# Fitting a minibinder to an IrrE N-terminal-like domain

The surface this binder covers is mostly helical, with aromatic and aliphatic side chains at its center and charged ones around the rim. It belongs to an IrrE N-terminal-like domain-containing protein from a Deltaproteobacteria bacterium. Every structure and binding effect described here is computed, not measured.

Target: MQMRLKNRPRLKVTDQRYLLREFEITDHTFGLYTNSVEEETIFIITGIAEDRAWITLSHELTHFWQKQNCPNPQALVLVEGFAEWTVYKLAEHHGLERAMLSMRRNVAEPYHTGLHALLGLEQKLGVQGVVHLARTKAGLN

Starting binder: MFDEAPSKAIKVVKKILKPPKDGDGDEALDKAVEIFMNFIEALAKDNPGKSERAIFAFRRIRR

In silico complex, binder last:
Amino acid sequence: MQMRLKNRPRLKVTDQRYLLREFEITDHTFGLYTNSVEEETIFIITGIAEDRAWITLSHELTHFWQKQNCPNPQALVLVEGFAEWTVYKLAEHHGLERAMLSMRRNVAEPYHTGLHALLGLEQKLGVQGVVHLARTKAGLN
Amino acid sequence: MFDEAPSKAIKVVKKILKPPKDGDGDEALDKAVEIFMNFIEALAKDNPGKSERAIFAFRRIRR
């Protein structure tokens, strides 16, 4: 009997005002991952382009993956940096050069510091080394 | 905006953003999750080890 799939986030497509009212977010937020004992929910705002939505969804899905695969707690800069780094690798995989440039230039913290730290570590550790670090360490030090 | 051919993932996201009238969005979301999890696991392909999970409520701020 299939009533619900376990370990799958719910997705809600909503407007930005709902997220601003219900959560502590900024007006630059396109998506949000939330996690509770009973459910995991990903929010994506309406009115964004499909490729932006995929990038946003992928960032929030990284948090879903992190819940199942990474230590808890982890430093916020590692949590958000790894999500940005993963999306950067996704953008690279799809040849989305403008998205990659935009991500490198984003100055919002902790995303900026986290992304650039992990891109730097990738040069030393390789892609698999960055993933291993994310799965095993509580922070970037 | 993007100048490349749509990927399977983008086609799935289109269905998520504009769900079919007679369906719930669950099939499209399941596919998106599958595509993404395959991608992230491919990044980790030499480290398939077991991971620990935390099932605690928390909130994250993006961007």

The 63-residue binder meets the target through its first two helices. Each variant is built on the best design so far, the incumbent, and compared with it.

## Glutamate in place of Ser51, glutamine in place of Arg63

Neither binder residue, in helix 3 and the tail respectively, touches the target steadily. The variant is predicted to bind worse. It has no reliable modelled placement, so contacts cannot explain why.

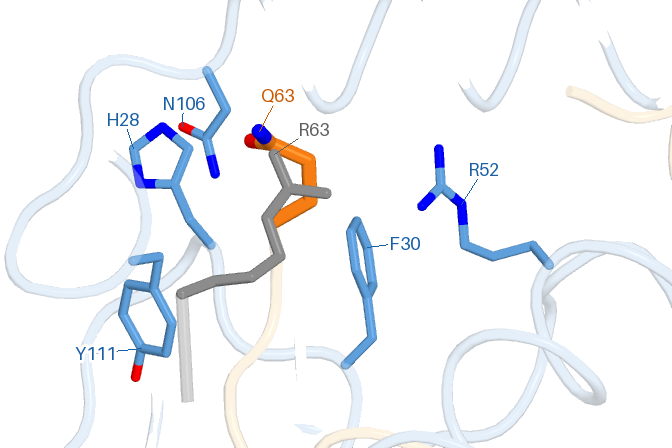
Glutamine in place of Arg63, overlaid on the earlier pose near target Arg52 and Tyr111, with the old side chain gray, the new orange and target residues blue. Dashes in these pictures mark polar contacts in a single prediction; the discussion ignores those that don't recur across predictions.

## Methionine in place of Ile40

Ile40, in helix 2, rests against the target's Trp65, Phe82 and Thr86. The predicted result is parity with the incumbent, which stays. Methionine keeps those partners despite a shift in pose, suggesting that either hydrophobic shape fits.

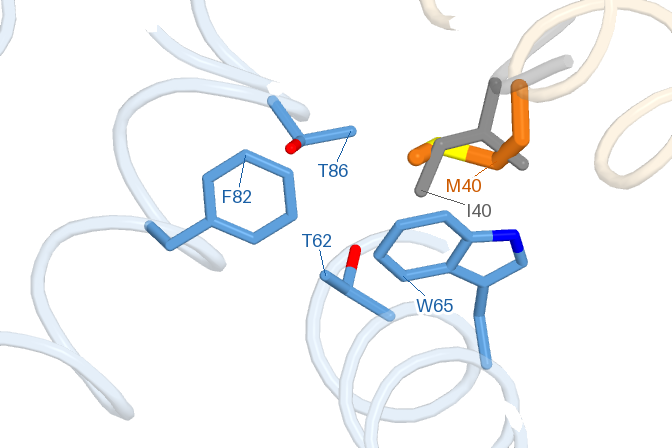
Methionine in place of Ile40, with target Trp65, Phe82 and Thr86.

## Valine in place of Phe39, tyrosine in place of Gly49, serine in place of Ile61

Phe39, in helix 2, lies against the target's Lys89, Leu90 and His93; the two loop residues make no lasting contact. This variant is expected to come out behind the incumbent. No convincing complex emerges. Losing the ring may matter, but the mutations cannot be separated.

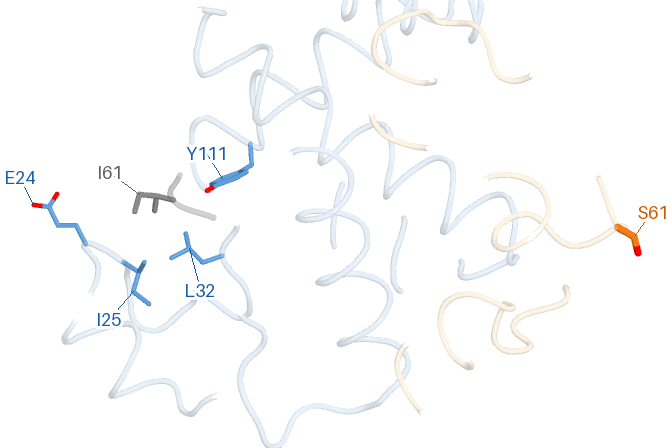
Serine in place of Ile61, overlaid on the earlier pose near target Ile25 and Leu32.

## Lysine in place of Glu41, isoleucine in place of Ala57

Glu41, in helix 2, hydrogen-bonds to the target's Trp65, while Ala57 in helix 3 has no steady partner. The variant is expected to bind worse. Its placement is uncertain, though lysine could not accept that hydrogen bond.

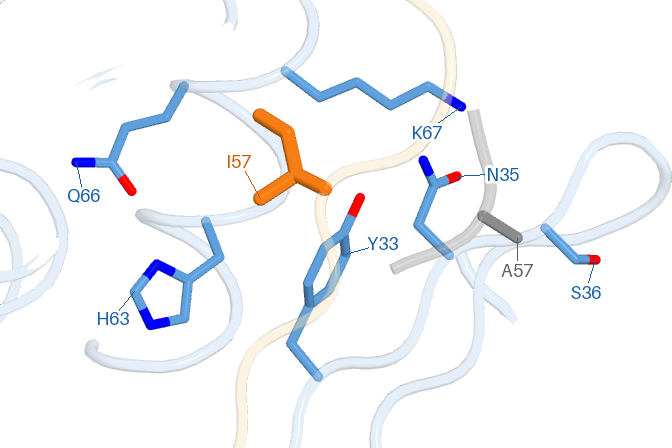
Isoleucine in place of Ala57, overlaid on the earlier pose near target Tyr33 and His63.

## Phenylalanine in place of Ala9, methionine in place of Phe36, aspartate in place of Gly49

Ala9, in helix 1, touches the target's Trp54. Phe36, in helix 2, meets target Ser58, Leu61, Thr62 and Thr86; Gly49 has no regular contact. Predicted binding shows a gain, making this the incumbent.

The binder shifts: Phe9 lies against Trp54, Met36 keeps Ser58 and Leu61, and Asp49 stays unengaged. Moving aromatic bulk between helices may improve the fit, though no single mutation can be credited.

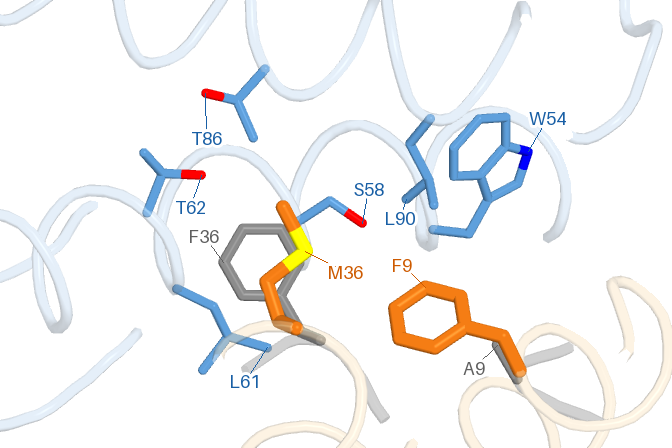
Methionine in place of Phe36 and phenylalanine in place of Ala9, with target Trp54, Ser58 and Leu61.

## Serine in place of Phe2, alanine in place of Arg59

Neither residue, in helices 1 and 3 respectively, holds the target steadily. The variant is expected to finish level with the incumbent, and is not kept. Ala59 only grazes the target's His94, consistent with both positions contributing little here.

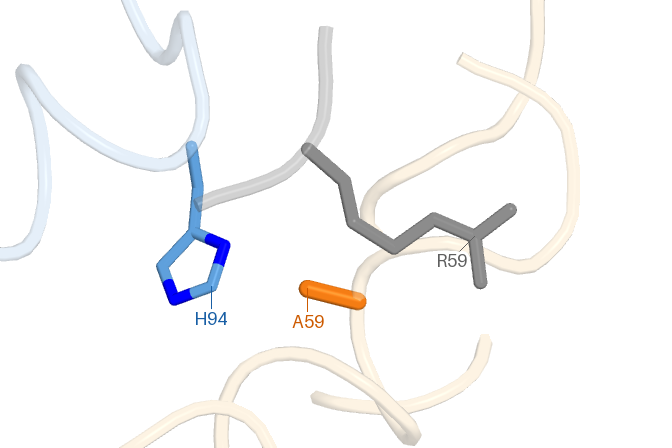
Alanine in place of Arg59 near target His94, with the old binder overlaid on the new pose.

## Glutamine in place of Asp26, glutamine in place of Leu43

Both sit in helix 2. Asp26 has no steady partner in the incumbent; Leu43 contacts the target's Trp85, Lys89 and Val127. The variant is predicted to bind far better, and becomes the incumbent.

Gln26 hydrogen-bonds to the target backbone at Pro9 and Leu11 and leans on Arg10. Gln43 retains Lys89 and Val127 as the pose adjusts. Glutamine's longer reach and its ability to donate hydrogen bonds plausibly help at 26, although neither mutation is tested alone.

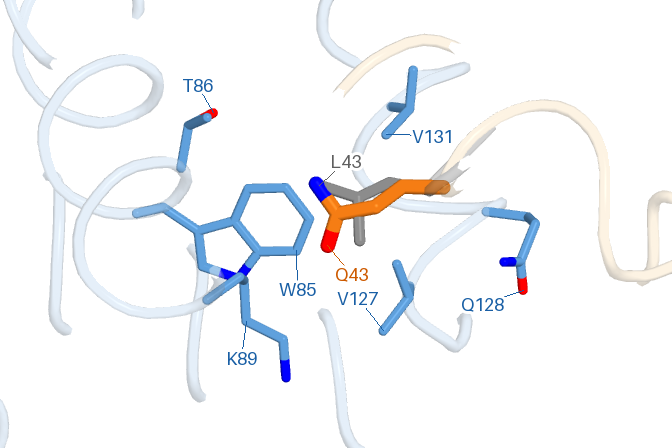
Glutamine in place of Leu43, with target Trp85, Lys89 and Val127.

## Asparagine in place of Asp3, glutamine in place of Asp30, valine in place of Arg63

Asp3, in helix 1, brushes the target's Leu96; Asp30, in helix 2, forms a salt bridge with target Arg8; Arg63 is unengaged. The computed result is a large loss against the incumbent. Gln30 still touches Arg8 but cannot pair charges, and binder Gln26 loses target Arg10. A weakened grip on this basic stretch may be responsible.

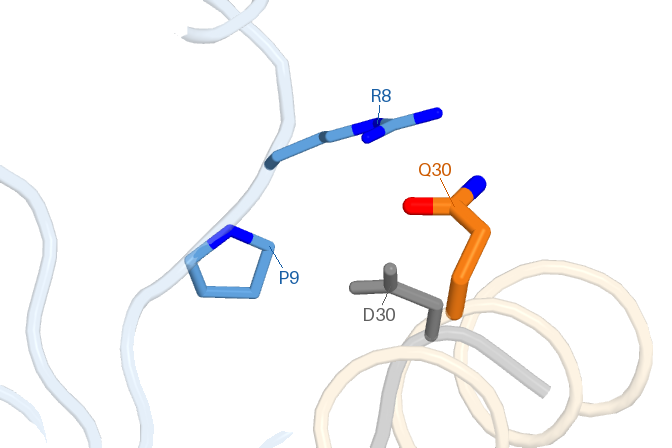
Glutamine in place of Asp30, with target Arg8 and Pro9.

## Leucine in place of Lys14

Lys14, in helix 1, rests against the target's Glu50. This variant is expected to fall behind the incumbent. Leucine keeps that contact, but the binder moves and its Phe9 leaves target Trp54. A positive side chain presumably suits the acidic neighbor better.

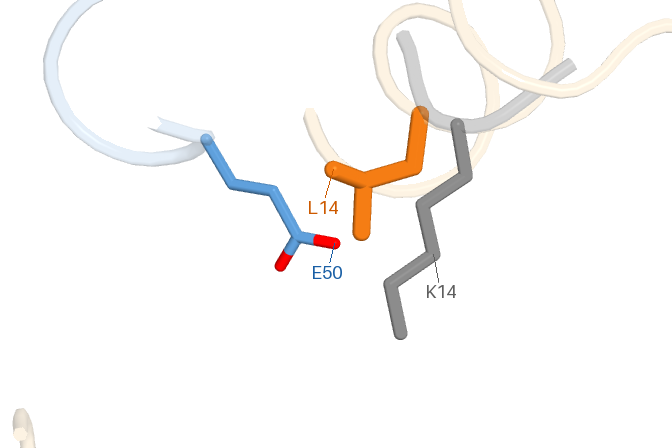
Leucine in place of Lys14, with target Glu50.

## Histidine in place of Val13, phenylalanine in place of Ser51, isoleucine in place of Arg63

Val13, in helix 1, nestles among the target's Ala53, Trp54 and Leu57; the others lack steady contacts. The variant is predicted to bind far worse. It finds no dependable pose, perhaps because histidine is too large and polar for that hydrophobic spot.

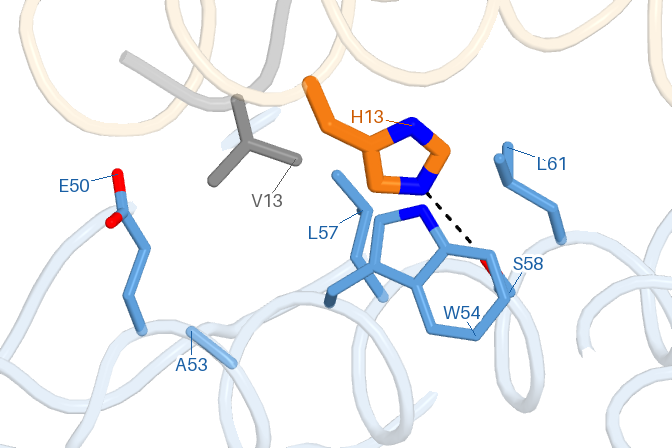
Histidine in place of Val13, with target Ala53, Trp54 and Leu57.

## Leucine in place of Ile16

Ile16, in helix 1, touches the target's Leu11. The prediction is a large loss relative to the incumbent. Leucine still reaches Leu11, but the pose shifts and binder Gln26 loses its hydrogen bond to that residue's backbone. Isoleucine's exact shape may keep the two aligned.

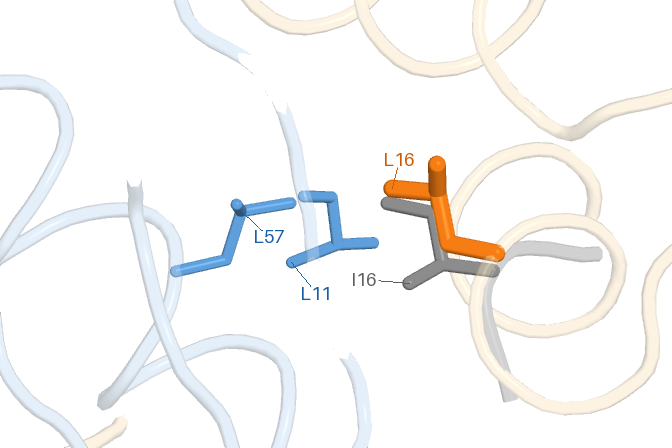
Leucine in place of Ile16, with target Leu11 and Leu57.

## Tyrosine in place of Leu17, proline in place of Asp30, glutamate in place of Asp46

Leu17, in helix 1, contacts the target's Glu50 and Ala53. Asp30 pairs with target Arg8, and the loop residue Asp46 skims target Gln128. This variant is expected to land far behind the incumbent. No trustworthy pose results; proline removes the charge and could distort helix 2, while tyrosine may crowd its site.

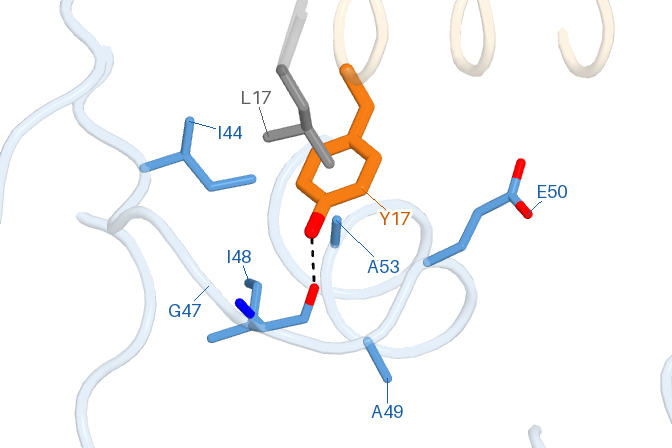
Tyrosine in place of Leu17, with target Glu50 and Ala53.

## Proline in place of Ala5, methionine in place of Phe39, arginine in place of Glu52

Phe39 spans the target's Thr86, Lys89, Leu90 and His93, while Ala5 and Glu52, in helices 1 and 3, have no steady partners. The variant is predicted to bind much worse. In a shifted pose, Met39 retains only Leu90. Both replacements for Phe39 suggest that a broad ring fits best, though each comes with other mutations.

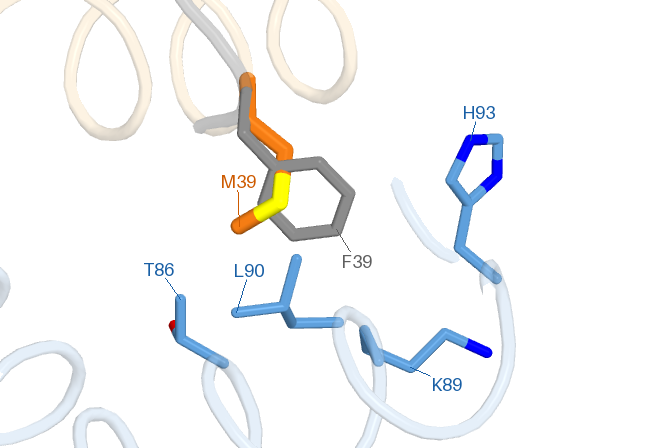
Methionine in place of Phe39, with target Thr86, Lys89, Leu90 and His93.

## Valine in place of Ile16, arginine in place of Met37, glutamine in place of Arg60

Ile16 meets the target's Leu11, and Met37, in helix 2, its Phe64 and Trp65; Arg60 in the tail is unengaged. Modelled binding shows a large loss against the incumbent.

Val16 touches target Leu11 and Leu57, but Arg37 loses Phe64, and binder Glu41 loses its salt bridge to target Arg135. Added positive charge may disturb this corner, and valine may also contribute.

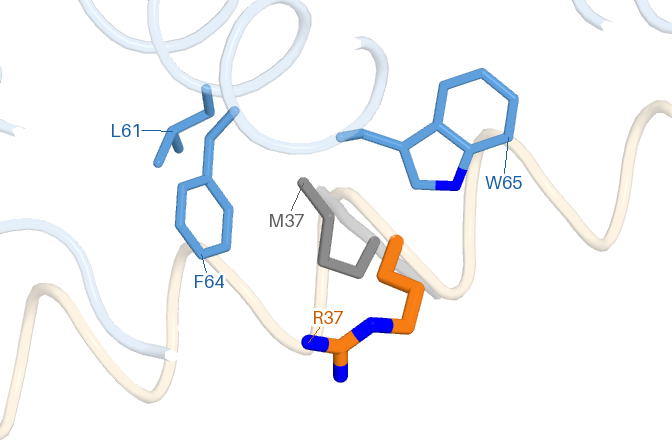
Arginine in place of Met37, with target Leu61, Phe64 and Trp65.

## Glutamine in place of Arg62

This tail residue makes no lasting target contact. The variant is expected to trail the incumbent. Gln62 is equally unengaged, and although the pose shifts, the contacts offer no clear explanation.

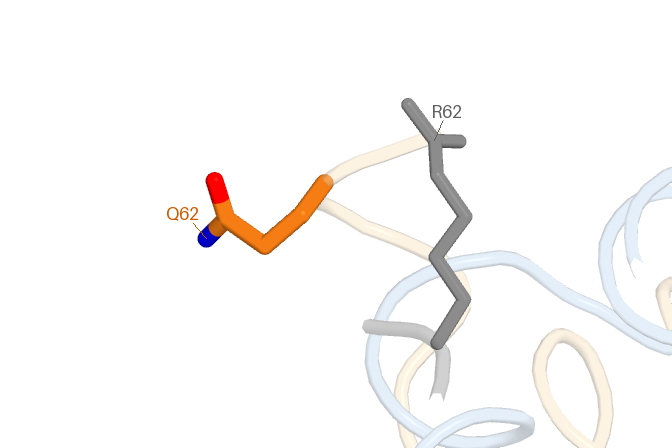
Glutamine in place of Arg62, with the old binder overlaid on the new pose and no target residue nearby.

## Alanine in place of Pro6

Pro6, in helix 1, touches the target's His94. The variant is predicted to bind better, and becomes the incumbent. Ala6 reaches target Leu90 and His93 as well, and binder Ile10 gains His94. Alanine favors helices and may let this one settle closer.

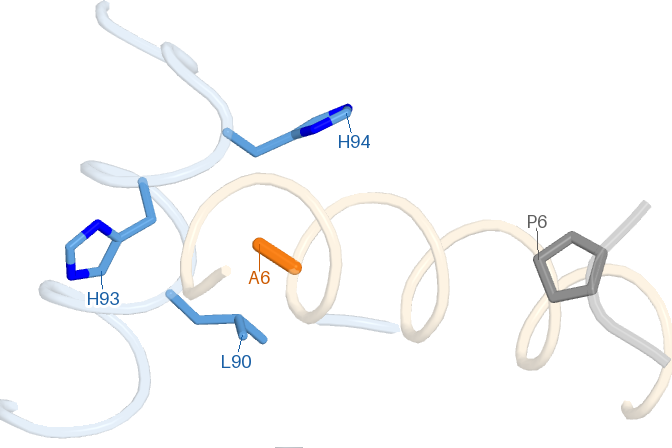
Alanine in place of Pro6, with target Leu90, His93 and His94.

## Arginine in place of Lys18, serine in place of Leu29, phenylalanine in place of Ile35

Leu29, in helix 2, contacts the target's Pro9, Leu11 and Ile42. Lys18, in a loop, and Ile35, in helix 2, have no steady partners. The predicted result is a large loss relative to the incumbent.

Arg18 gains a salt bridge to target Glu50 and Phe35 reaches Leu90, but Ser29 keeps only Leu11, and binder Ala6 loses Leu90 and His93. The lost packing seems to outweigh the additions.

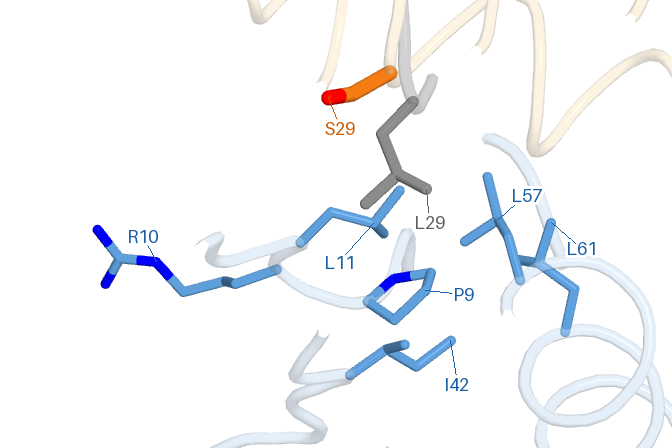
Serine in place of Leu29, with target Pro9, Leu11 and Ile42.

## The overall best design

The Ala6 variant, also carrying Phe9, Gln26, Met36, Gln43 and Asp49, has a confidently modelled interface and is predicted to bind far better than the start.

Final binder: MFDEAASKFIKVVKKILKPPKDGDGQEALDKAVEIMMNFIEAQAKDNPDKSERAIFAFRRIRR

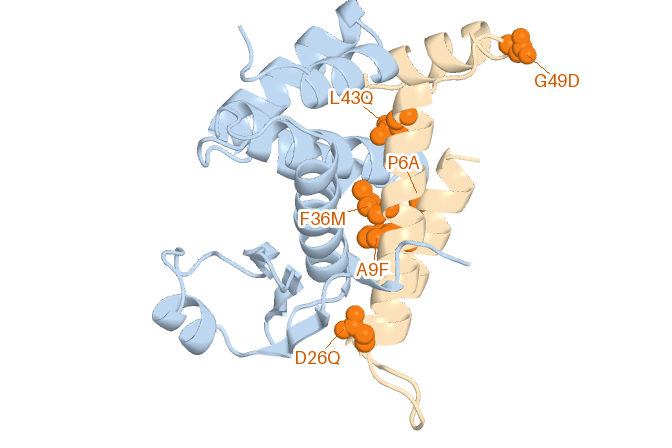
The final complex, with target pale blue, binder pale orange and side chains changed from the start as orange spheres.

## What this target wants

In helix 1, the predictions favor alanine at 6, phenylalanine at 9 and valine at 13, facing the target's surface from Trp54 across to His94. They prefer lysine at 14 beside target Glu50, and isoleucine at 16 against target Leu11.

In helix 2, they favor glutamine at 26 for the target's backbone and acids at 30 and 41 for its Arg8 and Arg135. Positions 29, 36, 37 and 40 suit hydrophobic side chains, 39 an aromatic ring, and 43 accepts glutamine. Several of these preferences rest on combined mutations.

The predictions argue against proline at 6 or 30, polar replacements at 13 or 29, and positive charge at 37 or 41. Even a conservative swap at 16, or a change in the seemingly idle tail, can cost predicted binding.